# Side-chain edits in a minibinder for alpha-ribazole phosphatase

The target was alpha-ribazole phosphatase from Comamonadaceae.

Target sequence: MKLWLVRHAQTDAAPGLCYGSADVGVPTEATLAVAHAMASRLPAGLALAHSPLRRCAELAQAIGKLRPDLATRADPRLAEMDFGAWEGQPWSSIARTEFDAWTCNFAEGIPGGHGESTACFMQRIGTAFDEWRASQQDAVWVTHAGVMRAVALLHRGVRRVDDAAQWPSAPIDYGACQLIECG

Starting binder sequence: MLSKPRRVFAEQMRKLGYDPEDFDVYDPDDEEDGPEALEVEEDLKARGELRIFDLPMGMRSVLGYSEERNIFVLVFLDEDDNAIFVDLYRLR

Predicted structure:
Amino acid sequence: MKLWLVRHAQTDAAPGLCYGSADVGVPTEATLAVAHAMASRLPAGLALAHSPLRRCAELAQAIGKLRPDLATRADPRLAEMDFGAWEGQPWSSIARTEFDAWTCNFAEGIPGGHGESTACFMQRIGTAFDEWRASQQDAVWVTHAGVMRAVALLHRGVRRVDDAAQWPSAPIDYGACQLIECG
Amino acid sequence: MLSKPRRVFAEQMRKLGYDPEDFDVYDPDDEEDGPEALEVEEDLKARGELRIFDLPMGMRSVLGYSEERNIFVLVFLDEDDNAIFVDLYRLR
């Protein structure tokens, strides 16, 4: 059983900007380039779910125009982590003590005071992952790097991350497509 | 041509008034780099003197060591390799 993970194209956000739940945009040309690549790459018969954030929703719509055979739906569980008050600010402007407090209490720490803990993030993605596995259907998720990292952990049986060192750090390129296979 | 982590490291060193060429630099994308910087990082970790060990959310660091100046530097990078924090340690 196969799950294809697709990261949105590079956003037009200022370099160094913290964004997760902030609904930053992507240049249309960049979205169309990724959509064309995915349209030729993705096999038939996939259920397509996408993050409701526009950088993913616009990509899913563009793919859907090229591949009308892919049934598409929005799934809010596929949205990126919410960084609370940090959203829309440069990472470099975040108080170092607040950043360290988050990384030192990684599972339960609340970024930006009212954001989403890593534990909550993992739980909602884990629920979507479990539903996909139970469905016995091949799927594609148009989503974000953080969600793709969470899926990699879930695939390895890791559902809670207490130590920031456990978080996958390998680069995930914009427009990247990864494959997860479950028996 | 220098990788983006190396270019960002060099830029941060110039901002601090250092010559980037004075550093043994560990680039997270190049495992052949910076053996002295890695050794210093490992030593600082073992002594409990390094404030941040690992970074979440695709963040990473580029390291620099200058024996001549006796300093160790971490430049923390966001997922697009833009600098977010710089930690400087003055060594013995």

All structures and binding effects were computed rather than measured, and they could be mistaken.

## 1. Candidate M59->E

Per the model, binding after M59->E fell far below that of the starting design, which remained the current lead. The binder's loop methionine had rested against target W91 and F99. With glutamate there, the binder could not be placed reliably, probably because a charged group is costly to bury against aromatic rings.

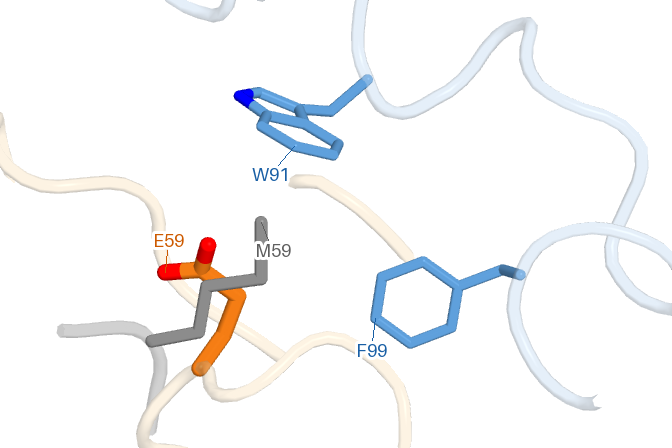
M59->E overlaid on the earlier pose, with the old side chain in gray, the new one in orange, and target W91 and F99 in blue. These views use one predicted model apiece and draw its polar contacts as dashes; only those that persist from model to model count as bonds in the text.

## 2. Candidate P56->A

As a result of P56->A, much predicted affinity was lost relative to the current lead. The binder's loop proline had nestled against target W102, T103 and F106, whereas alanine found no lasting contact. Proline's ring supplies nonpolar surface and restrains the backbone, and either property may have mattered.

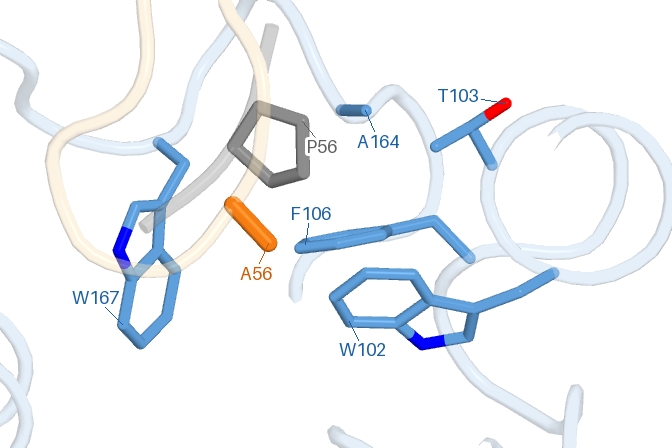
P56->A beside target W102, T103, F106, A164 and W167.

## 3. Candidate P56->V

Where P56->V was made, modelled affinity dropped far below the current lead's. No dependable binding arrangement emerged, so valine's contacts could not be compared with proline's. Since the two residues are similar in size, nonpolar bulk alone appeared insufficient beside target W102, T103 and F106.

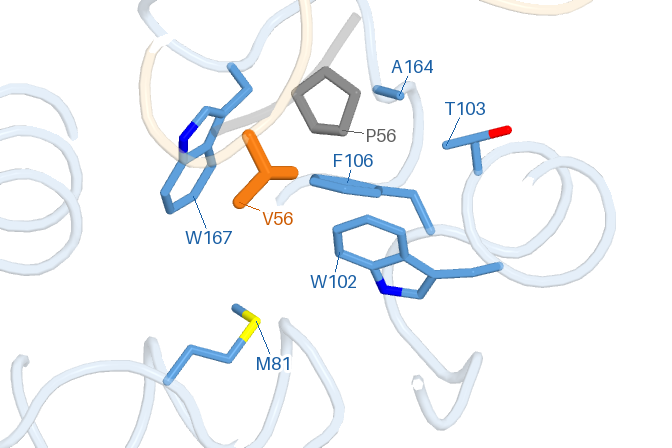
P56->V with target residues including W102, T103 and F106.

## 4. Candidate F53->K

For F53->K, the predicted direction of binding was upward, and this candidate became the current lead. Neither residue at this binder loop position made a persistent target contact, although binder D54 gained packing against target A164. Lysine may suit a solvent-facing site better than phenylalanine, but the contacts did not clearly explain the gain.

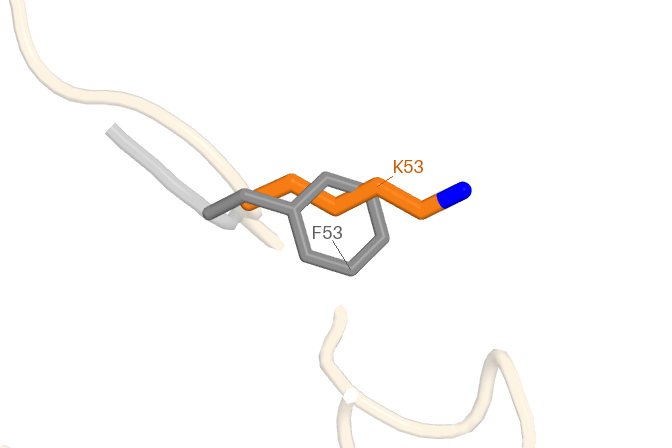
F53->K, with no target residue near enough to be drawn.

## 5. Candidate D78->A

Modelling suggested that, upon D78->A, the binder lost affinity, so the current lead stood. The loop aspartate had only grazed target G16 and W91, and alanine grazed W91 alone. The loss may have been indirect: binder D80 gave up its hydrogen bond and packing with target Y174 for a hydrogen bond to the target G16 backbone, and binder I52 lost its packing against target R96.

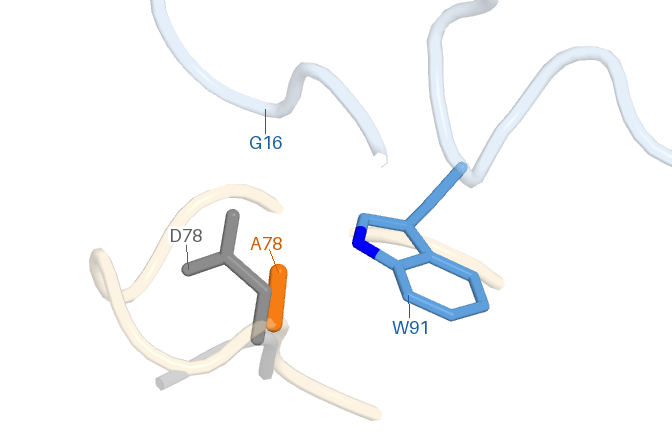
D78->A near target G16 and W91.

## 6. Candidate D78->L

Variant D78->L had greatly decreased predicted affinity relative to the current lead. The binder adopted a different pose, in which leucine lay against target T103, A164 and A165 instead of near G16 and W91. Both nonpolar replacements had now fared worse, suggesting that aspartate helped organize this loop despite its scant direct contact.

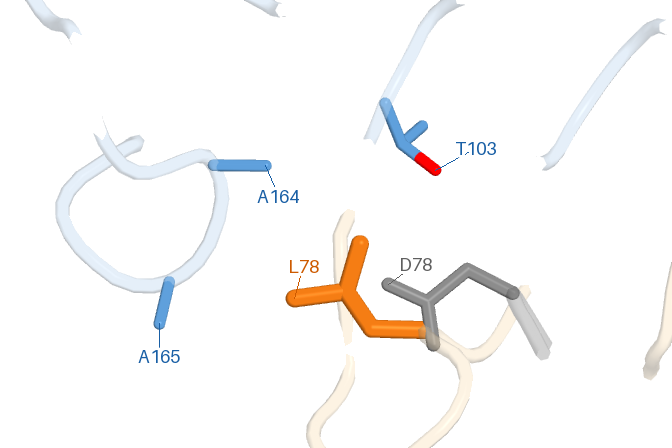
D78->L with target T103, A164 and A165, the earlier binder overlaid on the new pose.

## 7. Candidate D80->L

Computed binding after D80->L moved sharply downward from the current lead. The binder's loop aspartate had both hydrogen-bonded to and leaned against target Y174. Leucine, whose side chain cannot hydrogen-bond, met target P15 instead. Packing also disappeared between binder D54 and target A164, and between binder N82 and target G16. The polar link to Y174 probably helped position the loop.

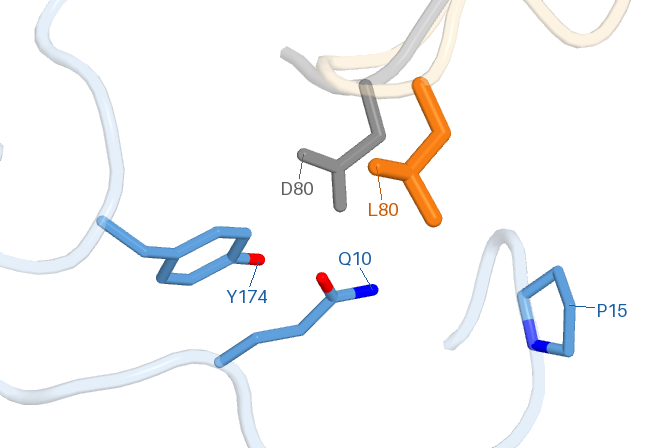
D80->L among target Q10, P15 and Y174.

## 8. Candidate D54->G + D87->E

As a result of D54->G + D87->E, predicted affinity was neither appreciably gained nor lost, and the current lead was retained. Glycine removed a negative charge near target D163, but replaced packing against target A164 and A165 with faint contact there and at T103. On a binder strand, E87 kept the salt bridge to target R96 and added packing against it, while binder I52 lost its packing with target D100. These changes may have been minor or may have cancelled.

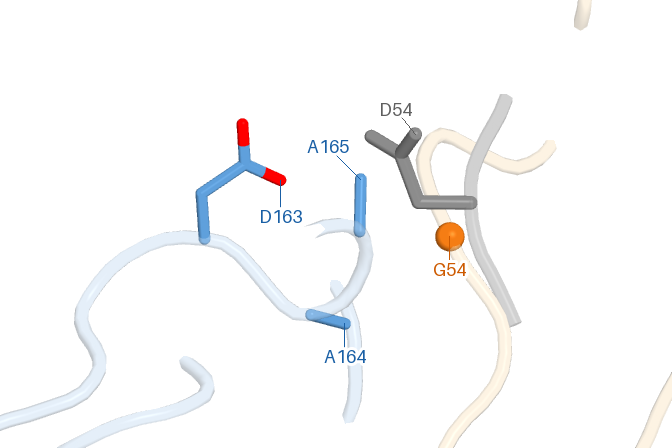
D54->G beside target D163, A164 and A165.

## 9. Candidate I52->V + D54->G

Where I52->V + D54->G was made, modelled affinity climbed, and both edits joined F53->K in the current lead. Binder I52 had lain against target R96, F99 and D100, whereas the smaller valine merely brushed R96. Glycine again removed the like charge near target D163. Direct packing decreased, so reduced repulsion or a more relaxed loop might explain the gain, but neither edit was tested alone.

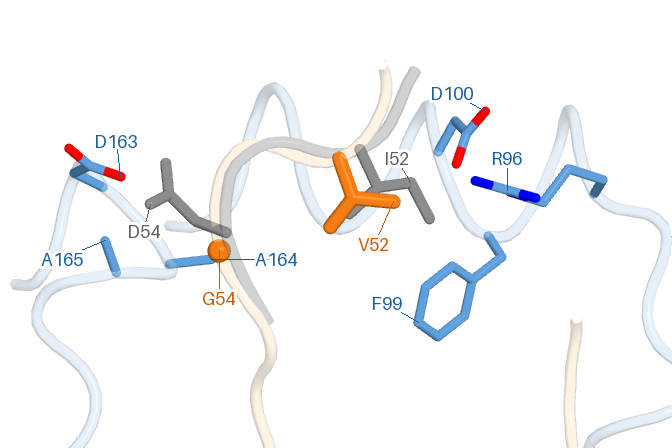
I52->V + D54->G with target R96, F99, D100, D163, A164 and A165.

## 10. Candidate E79->D

For E79->D, predicted binding showed essentially no movement, and the current lead kept its glutamate. The shorter aspartate preserved this binder loop's salt bridge to target R7 and added another to target R149. Either acid seemed adequate, perhaps because the cost of shedding water can offset an extra salt bridge.

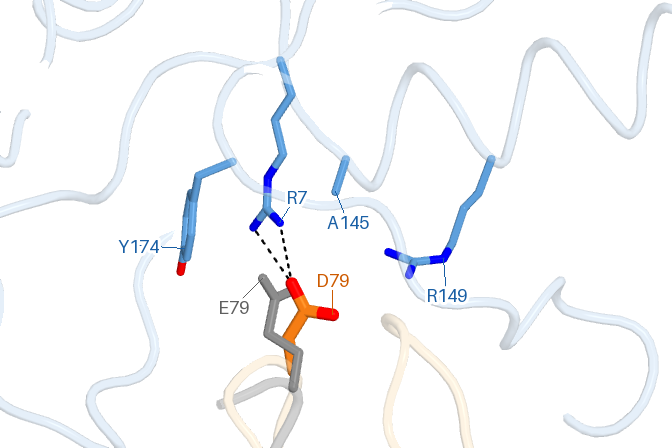
E79->D near target R7, A145, R149 and Y174.

## 11. Candidate G54->V + M59->A

Modelling suggested that, upon G54->V + M59->A, the binder lost much of the current lead's affinity. Valine settled against target A164 and A165, but alanine lost methionine's hold on target W91 and F99 and only skimmed S169. The pose shifted, separating binder R51 from target R96 and binder P56 from target T103 and F106. Removal of methionine was a plausible cause, given M59->E, although valine could have contributed.

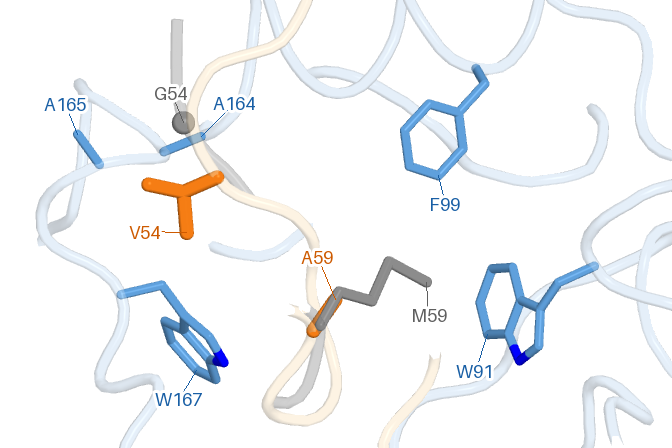
G54->V + M59->A with target W91, F99, A164, A165 and W167.

## 12. Candidate G58->W

Variant G58->W had far lower computed affinity than the current lead. The binder's loop glycine had scarcely reached target R149, while tryptophan pressed against target F83 and W91. Binder P56 gained packing with target F99, and binder N82 lost it with target P15. The contacts did not readily explain so large a loss. The loop may have needed glycine's small size or backbone freedom between its flanking methionines.

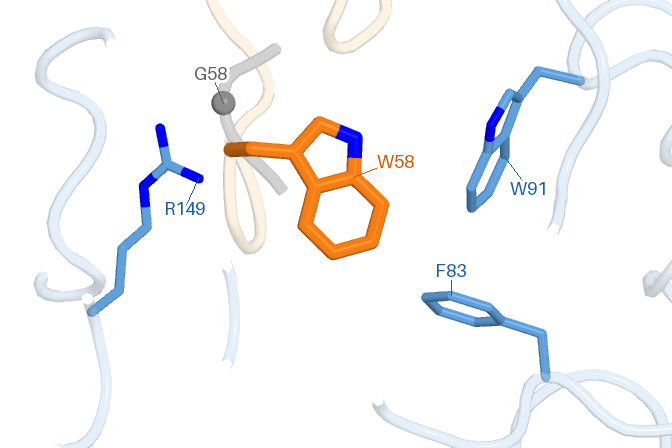
G58->W among target F83, W91 and R149.

## 13. Candidate F76->I

Per the model, binding after F76->I moved upward, and the edit was carried into the current lead. On this binder strand, phenylalanine and isoleucine alike made only glancing contact with target R96. Elsewhere, binder P56 gained packing against target W167. Beta-branched residues such as isoleucine favor strands, so the benefit may have come through the binder's own structure.

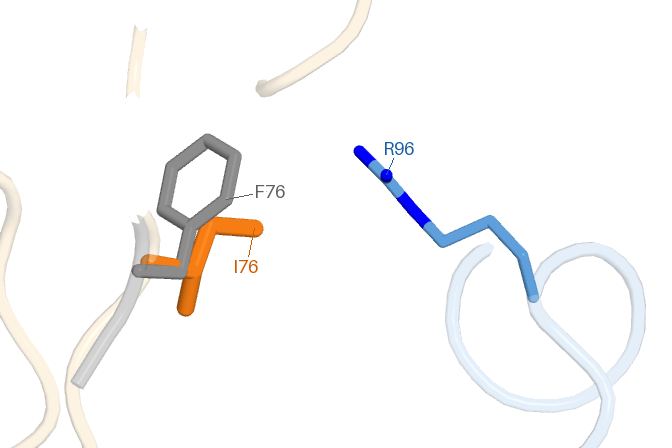
F76->I beside target R96.

## 14. Candidate P56->Y

As a result of P56->Y, predicted affinity was lost, and the current lead kept its proline. Tyrosine retained contact with target W102, T103 and F106 and reached F99 and A164, but not W167. Binder D78 also gained a hydrogen bond to the target G16 backbone. However, binder L55 lost its packing with target F99, as did binder M57 with target M81 and W102. The larger ring seemed to fill the site better than alanine or valine, but at its neighbors' expense.

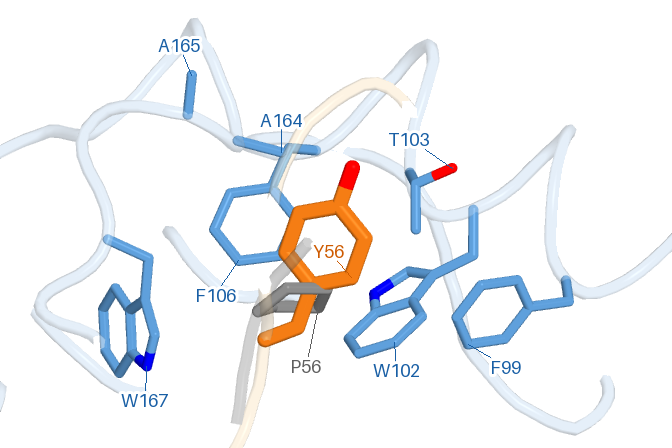
P56->Y with target residues including F99, W102, T103, F106 and W167.

## 15. Candidate G54->H + E79->Y

Where G54->H + E79->Y was made, modelled affinity fell below the current lead's. Histidine lay against target A164 and A165, while tyrosine traded the salt bridge with target R7 for packing against target W91. Binder V52, M57 and I76 gained contacts with target T103, F121 and F99, respectively. Binder P56 and M57 lost theirs with target W167 and F83, and binder D80 lost its hydrogen bond to target Y174. The missing polar links may have mattered, but the two edits could not be separated.

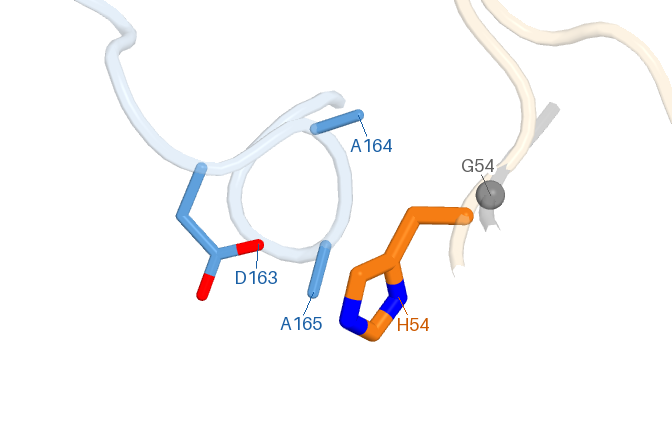
G54->H beside target D163, A164 and A165.

## The final design and what the target favors

The best design overall was candidate 13, which carried I52->V + F53->K + D54->G + F76->I and was predicted to bind far better than the start, through a confidently modelled interface.

Final binder sequence: MLSKPRRVFAEQMRKLGYDPEDFDVYDPDDEEDGPEALEVEEDLKARGELRVKGLPMGMRSVLGYSEERNIFVLVILDEDDNAIFVDLYRLR

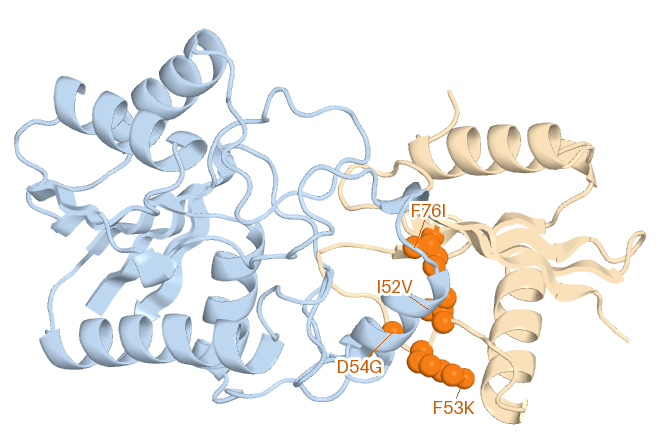
The final complex, with the target in pale blue, the binder in pale orange and side chains that differ from the start as orange spheres.

The predictions favored a nonpolar binder loop fitted to the target's aromatic surface. Binder L55 met target F99, and binder P56 met target W102, T103, F106 and W167. Binder M57 lay against target M81, F83, W102 and W167, and binder M59 against target W91 and F99. Among the residues tried, proline was preferred at 56, glycine at 58 and methionine at 59.

In a second binder loop, the predictions favored acids: aspartate at 78, either acid at 79 for target R7, and aspartate at 80 for target Y174. Either acid at binder position 87 paired with target R96. Binder R51, N82, I84 and F85 also contacted the target but, like L55 and M57, were never varied.

Predicted gains came from outside the main contacts, with lysine at binder position 53, valine at 52 together with glycine at 54, and isoleucine at 76. The predictions argued against placing charge at 59, adding large rings at 56 or 58, and replacing the acids at 78 or 80 with nonpolar side chains, even where a replacement made new contacts.